Interviewer: The starting design is a nanobody against a halobacterial output domain-containing protein from Natrarchaeobius.

Target: MGPGESTTVTIVQEISDRDGVRPTDLEPPLYEVVDTEALDALFRSSGDDTDTATVRLEFTYRGYTVSVTGPQEVEIEPTRRSAESSSD

Starting design: QVQLVESGGGLVQAGGSLRLSCTASGRISDNYLMAWFRQAPGKEREFLATVVVRNDRTYYMDSVKGRFTISRDKGKNTVYLQMDSLKPEDTAVYYCTAIYRRPTSETYWGQGTQVTVSS

Here is the predicted structure of the unmutated complex.
Amino acid sequence: MGPGESTTVTIVQEISDRDGVRPTDLEPPLYEVVDTEALDALFRSSGDDTDTATVRLEFTYRGYTVSVTGPQEVEIEPTRRSAESSSD
Amino acid sequence: QVQLVESGGGLVQAGGSLRLSCTASGRISDNYLMAWFRQAPGKEREFLATVVVRNDRTYYMDSVKGRFTISRDKGKNTVYLQMDSLKPEDTAVYYCTAIYRRPTSETYWGQGTQVTVSS
């Protein structure tokens, strides 16, 4: 799997940017939370097939809820109500 | 070349359980994932669960966590989906898949088995 096409790389880049750390310095590493090769394989098979299948995964990583719906379609939110919906 | 055959589908009352089986006719190496997908009428086929053959790690779609369990029998090239606490919205054709981890390989699909959950 080349860089830049990987769902795994997208997740690592997004979270490292948000946390202000280098991707190689994320703790725990993403592969301890999810099998990154399996994740990439699932989304590769759904993204390139004309007979499309939907793959949707959600997991928690470094206090974020990571929702993946496509090869580079990643939504990342704080897991809890850390950002209160009601504000003054 | 891998052929996959699902079995164990059927009609069940809401709250009930079913166990699906999928047997592979070809060699399944450690470089495969085995997975279950389903397709309800009028909807896209959707991922449910996968098991990584190399290390037996499992991953589930959130809506089925705690109700569905994927497992496999290493000696028989068989993967199972135990479905508990079934709901009418689980009604679908359930497909077994074998997905090769390298990017140049094909995904194999079974013919599907119907699961119908009546209220």

How does it sit?

Designer: The model cannot place it on the target with confidence. Structures and outcomes here are all predictions, so experiments might tell a different story. Numbering runs sequentially along each chain, with no antibody scheme, and substitutions are always in the binder.

Interviewer: The first mutant is L33->P + N55->T + R102->N, one in each binding loop, from CDR1 to CDR3. What happens?

Designer: The old residues have no reliable contacts, and the predicted effect is negative. The mutant also lacks a dependable pose, so contacts cannot say why.

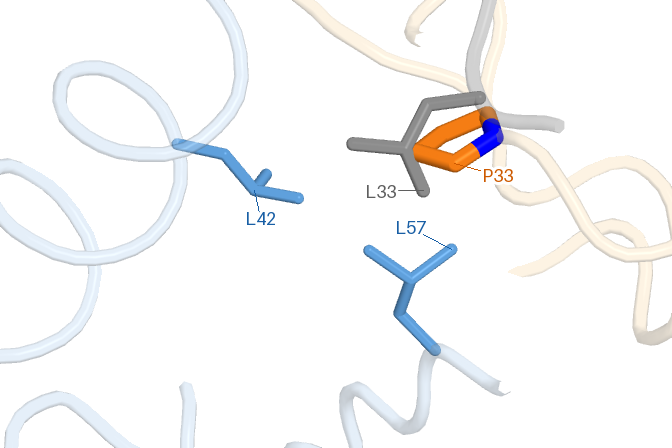
L33->P near target L42 and L57, with the old binder overlaid on the new pose, the old side chain gray, the new one orange and target residues blue. These views use one predicted model apiece and draw its polar contacts as dashes; some don't hold up in repeat predictions, and the text doesn't count them.

Interviewer: From the start again, what about L33->M in CDR1 + D56->G + Y59->W in CDR2?

Designer: These have no established partners either. The predicted effect is strongly positive, making this the current lead. A pose emerges, with W59 against target V34, D35, A38, L39 and L57, and M33 against target A38, A41 and L42. G56 makes no lasting contact. The broad tryptophan ring and flexible methionine probably suit this mostly hydrophobic patch around a helix, though neither is tested alone.

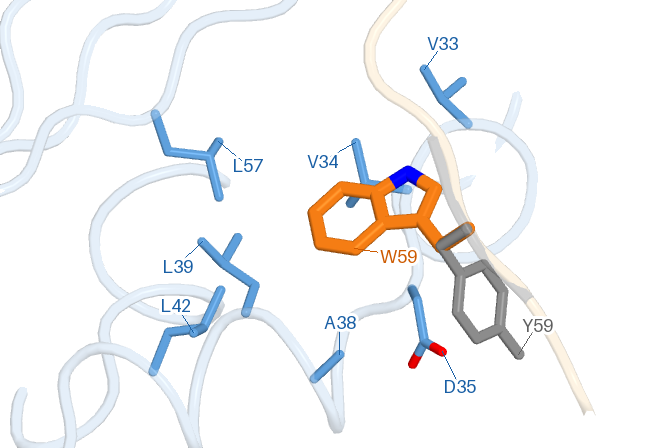
Y59->W among target V34, D35, A38, L39 and L57, with the old binder overlaid on the new pose.

Interviewer: How does R57->K + R102->N + S105->L fare?

Designer: Binder R57 forms salt bridges with target D35 and E37, while the two CDR3 residues have no regular partner. The predicted effect is very negative, and the pose becomes uncertain. Lysine keeps the charge but may span two carboxylates less well than arginine's forked tip; the other substitutions could also contribute.

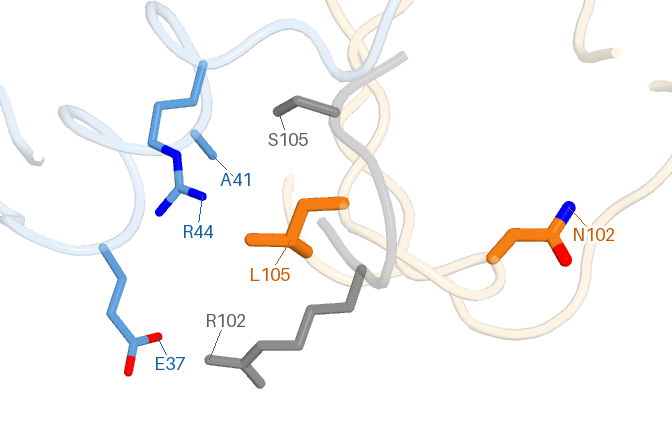
S105->L and R102->N with target E37, A41 and R44.

Interviewer: And Y100->H + P103->R + T104->P, all in CDR3?

Designer: None of the three holds a steady contact beforehand. The predicted effect is positive, and this becomes the current lead. P104 now rests on target R44 and S45, while H100 and R103 stay unengaged. Proline may stiffen the loop against the target, but the credit belongs to the set.

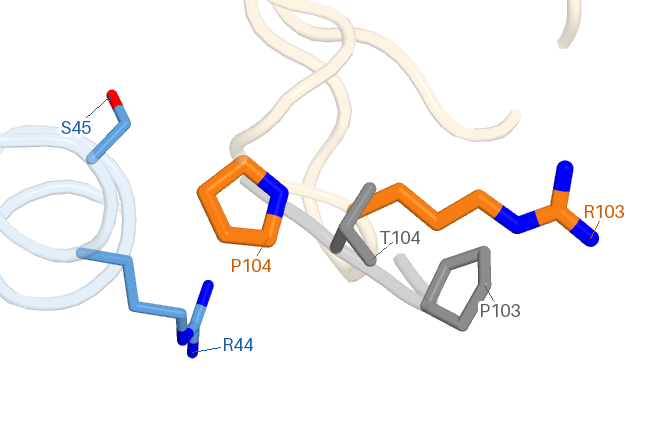
T104->P and P103->R beside target R44 and S45.

Interviewer: What comes of M33->E + R57->K + P104->S?

Designer: M33 lies against target A38 and L42, R57 pairs with target D35 and E37, and P104 meets target R44 and S45. Here the predicted effect is sharply negative, with no trustworthy pose. Burying glutamate on a hydrophobic patch near acidic residues is likely costly, although three contact points change together.

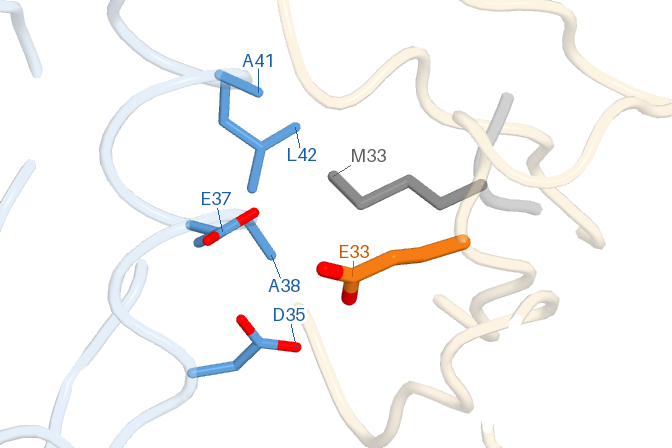
M33->E with target D35, E37, A38, A41 and L42.

Interviewer: M33->L + W59->Y restores two starting residues. What follows?

Designer: M33 touches target A38 and L42, and W59 covers the patch from target V34 to L39, plus L57. The predicted effect is large and negative, and the pose dissolves. G56 is still present, so the earlier gain seems to need methionine, tryptophan or both.

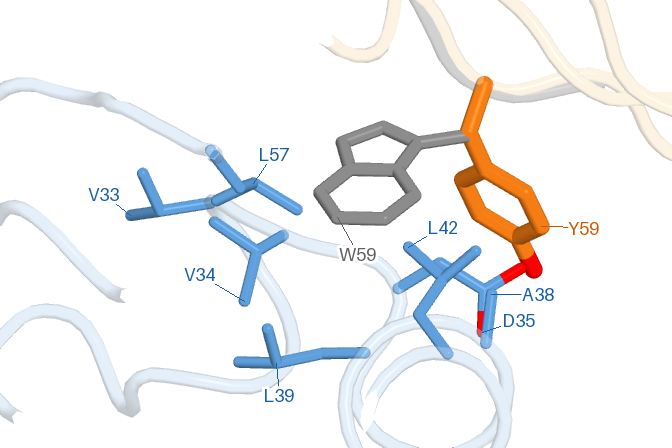
W59->Y overlaid on the earlier pose, with target V34, A38, L39 and L57.

Interviewer: What about R101->D + T107->N in CDR3?

Designer: R101 has a salt bridge to target E37 and a backbone hydrogen bond to target R44; T107 grazes target S45. The predicted effect comes out positive, so both carry forward in the current lead. D101 gives up the salt bridge but keeps the hydrogen bond, N107 has no steady partner, and P104 gains target S46. Perhaps less positive charge near target R44 lets the loop settle closer.

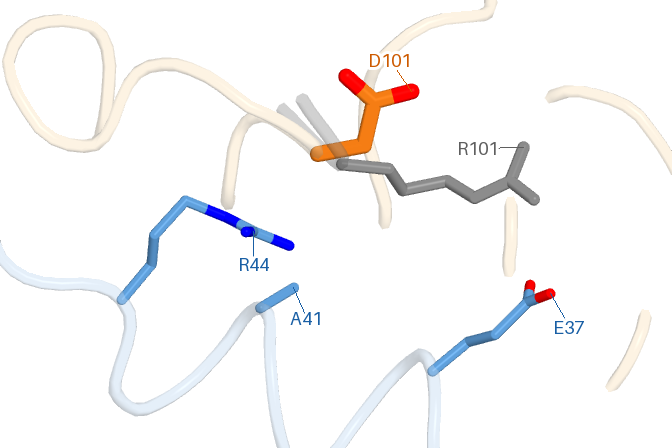
R101->D with target E37, A41 and R44.

Interviewer: How about W59->H + R102->Q?

Designer: W59 fills its hydrophobic patch, and R102 now sits near the like-charged target R44. The predicted effect is heavily negative, leaving no reliable pose. Any relief of repulsion is probably outweighed by histidine's smaller, more polar ring.

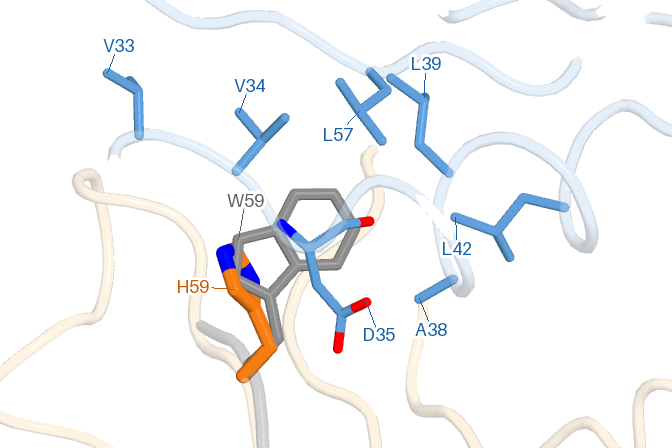
W59->H overlaid on the earlier pose, with target V34, A38, L39 and L57.

Interviewer: And T50->S + R57->Y + R102->H?

Designer: T50, in CDR2, brushes target A38, R57 bridges target D35 and E37, and R102 is close to target R44. This has a strongly negative predicted effect. The pose survives, with S50 still brushing A38 and H102 just reaching R44, but Y57 finds no steady partner. Losing the salt bridges is the likeliest cause, since tyrosine has no positive charge.

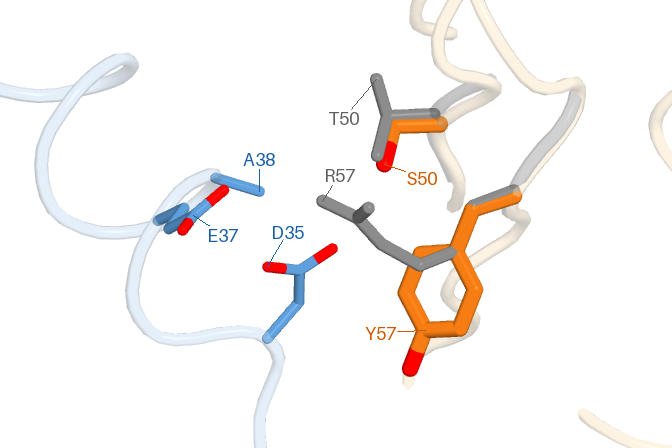
R57->Y and T50->S with target D35, E37 and A38.

Interviewer: What does Y32->F + W59->Y + P104->T do?

Designer: Y32, in CDR1, has no regular contact, W59 sits on its patch, and P104 lies along target R44, S45 and S46. The predicted effect is very negative, and placement becomes unreliable. M33 is retained, so methionine evidently cannot secure the pose through these changes.

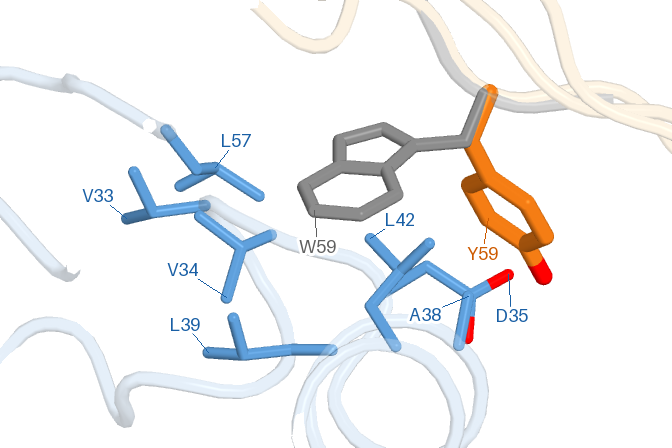
W59->Y overlaid on the earlier pose, with target V34, D35, A38 and L57.

Interviewer: What of S29->T in CDR1 + V53->W in CDR2?

Designer: Neither residue touches the target consistently. The predicted effect is about neutral, and the current lead stays. The replacements make no steady contact either, so even a large ring seems to add little here.

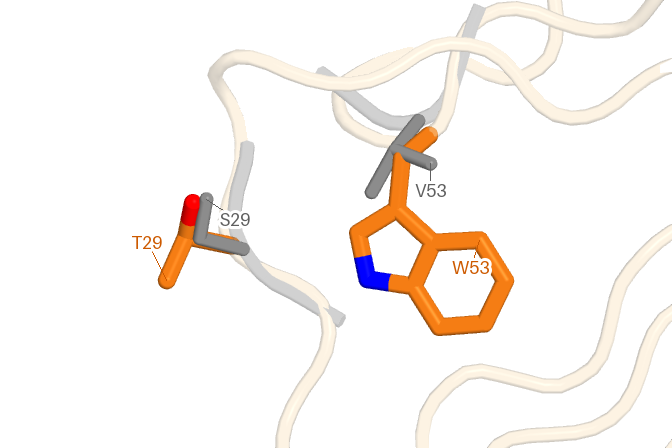
S29->T and V53->W, with no target residue near enough to draw.

Interviewer: And V53->W + S105->Q?

Designer: Both start without a stable partner. The predicted effect is negligible, so neither is kept. W53 stays unengaged and Q105 only skims target S46, presumably too lightly to matter.

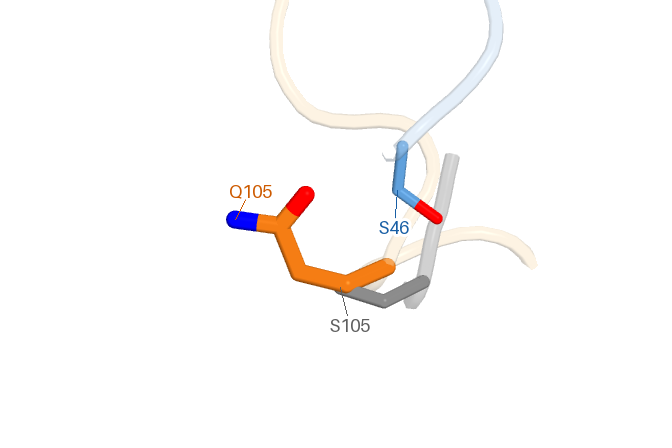
S105->Q beside target S46.

Interviewer: How does W59->F + I99->V + H100->I turn out?

Designer: Besides W59 on its patch, this involves I99 of CDR3, nestled against target A41 and L42, and H100, which grazes target A41. The predicted effect is markedly negative, with no confident placement. Phenylalanine and valine are hydrophobic but smaller than the residues they replace, so they may leave gaps.

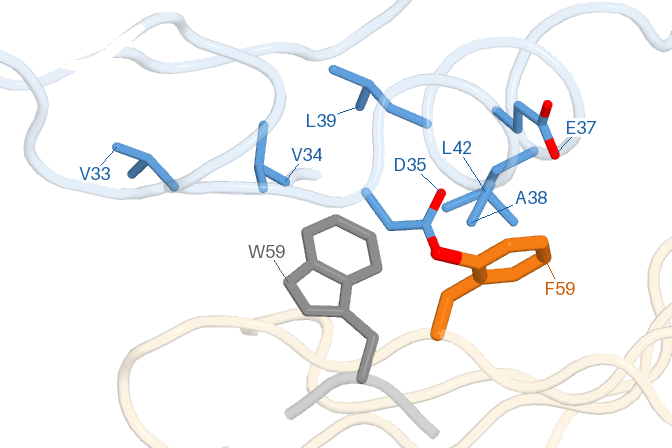
W59->F with target V34, D35, A38, L39 and L42.

Interviewer: What about W59->F + D101->L + R102->S?

Designer: W59 covers the helix patch, D101 has its backbone hydrogen bond to target R44, and R102 lies near that same arginine. A large negative effect is predicted, and the pose is lost. Phenylalanine is shared with the previous mutant, which suggests that being aromatic is not enough, though the CDR3 substitutions may matter too.

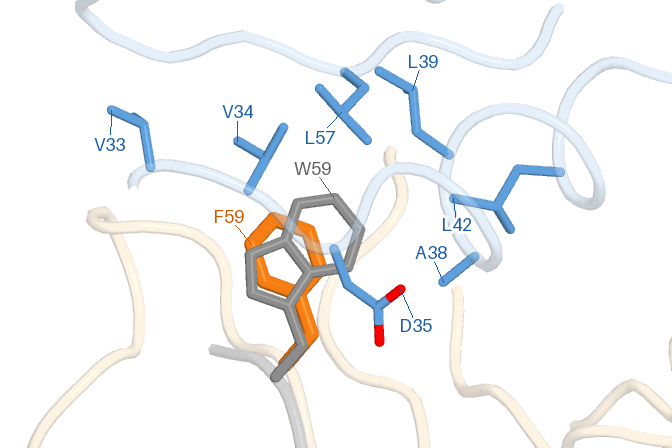
W59->F with target V34, A38, L39 and L57.

Interviewer: And W59->N + H100->F + P104->L?

Designer: W59 is on its patch, H100 just meets target A41, and P104 follows target R44 to S46. The predicted effect is severely negative, without a settled pose. Small, polar asparagine probably cannot cover the patch, and losing proline may loosen CDR3.

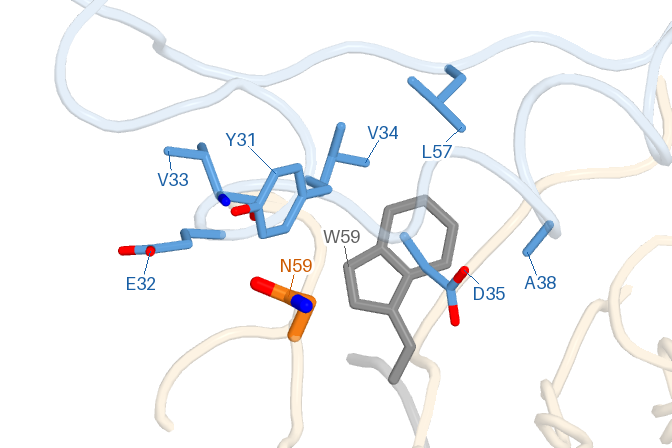
W59->N with target V33, V34, D35, A38 and L57.

Interviewer: What happens with W59->H + I99->W + R102->Y?

Designer: W59 and I99 lie along the target helix, I99 at A41 and L42, while R102 neighbours target R44. The predicted effect is strongly negative, and no clear pose remains. Tryptophan at 99 does not make up for its removal at 59, and may crowd the helix.

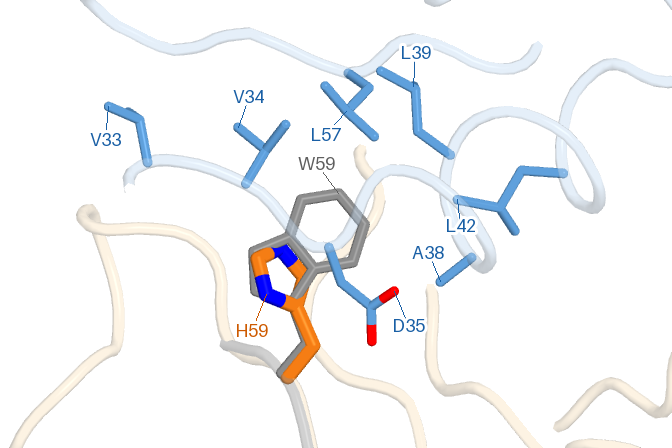
W59->H overlaid on the earlier pose, with target V34, A38, L39 and L57.

Interviewer: How about R57->Y + I99->T + R102->Q?

Designer: R57 pairs with target D35 and E37, I99 contacts target A41 and L42, and R102 is near target R44. Although W59 stays, the predicted effect is very negative and the pose uncertain. Removing the salt bridges while making position 99 polar plausibly weakens two supports at once.

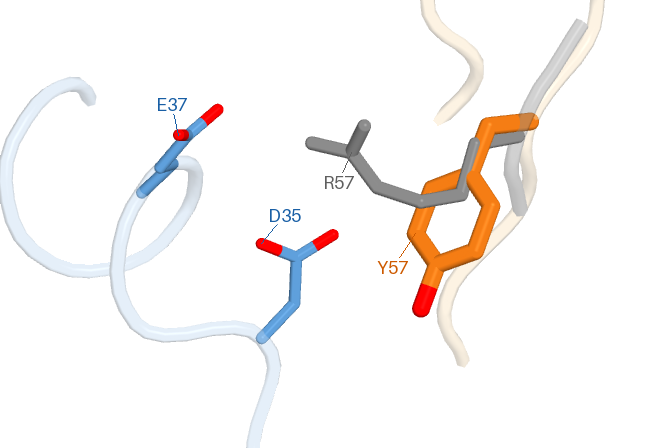
R57->Y overlaid on the earlier pose, with target D35 and E37.

Interviewer: And R57->K + W59->R + H100->L?

Designer: R57 holds the acidic pair, W59 the adjoining patch, and H100 brushes target A41. The predicted effect is large and negative, with no dependable pose. Target D35 is nearby, but arginine at 59 would likely put charge against mostly nonpolar side chains.

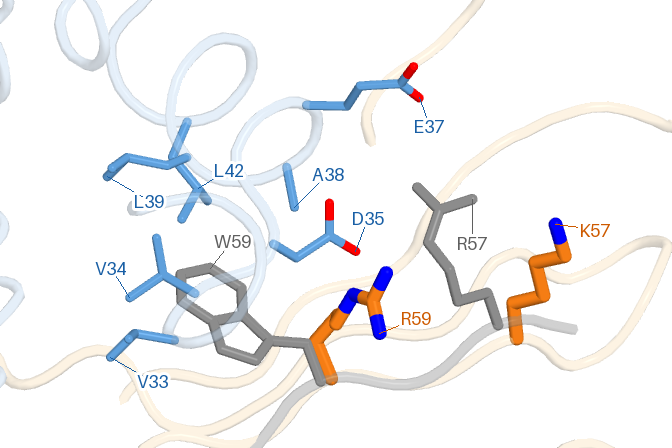
W59->R and R57->K overlaid on the earlier pose, with target V34, D35, E37 and A38.

Interviewer: What about M33->Y + R57->K + P104->E?

Designer: M33 contacts target A38 and L42, R57 target D35 and E37, and P104 target R44 to S46. The predicted effect is negative, though a pose holds. Y33 meets target A38 and A41 but misses L42, K57 keeps only the bridge to D35, and E104 has no steady contact. Binder R103 now leans on target R44, while binder E44 loses its salt bridge to target R56. Lysine is thus compatible with a pose, and several lost contacts probably add up.

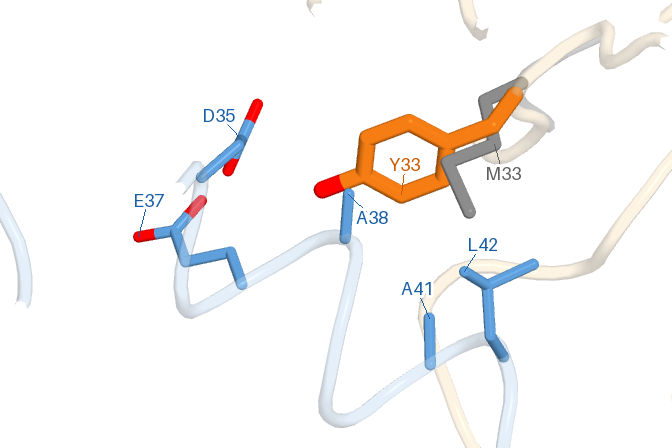
M33->Y with target D35, E37, A38, A41 and L42.

Interviewer: Which design is best overall?

Designer: The current lead, carrying L33->M + D56->G + Y59->W + Y100->H + R101->D + P103->R + T104->P + T107->N. It is predicted to be far better than the start, with moderate confidence in its interface.

Final design: QVQLVESGGGLVQAGGSLRLSCTASGRISDNYMMAWFRQAPGKEREFLATVVVRNGRTWYMDSVKGRFTISRDKGKNTVYLQMDSLKPEDTAVYYCTAIHDRRPSENYWGQGTQVTVSS

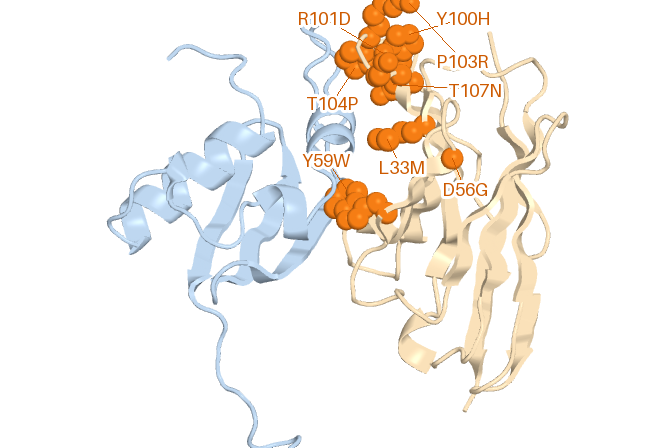
The whole final complex, with the target pale blue, the binder pale orange and side chains that differ from the start as orange spheres.

Interviewer: So what does this target want from a binder?

Designer: The predictions favor hydrophobic cover for its helix: tryptophan at binder position 59 over target V34, A38, L39 and neighbouring L57, methionine at 33 against target A38 and L42, and isoleucine at 99 against target A41 and L42. They also favor arginine at 57 for target D35 and E37, and a CDR3 following target R44 to S46, with proline at 104 and a backbone hydrogen bond from 101.

The unchanged framework contributes too. Binder F37, F47, M61 and W109 together cover target L42, V55 and L57. Binder R45 and F47 form backbone hydrogen bonds with target R56 in a strand, and binder E44 adds a salt bridge to it.

The predictions argue against smaller or polar residues at 59, charge at 33, and replacing R57, I99 or P104, though these always change alongside other residues. Bulk at 53 adds nothing evident. Binder R102 near target R44 looks unfavorable, yet no mutant replacing it comes out ahead, so its role remains open.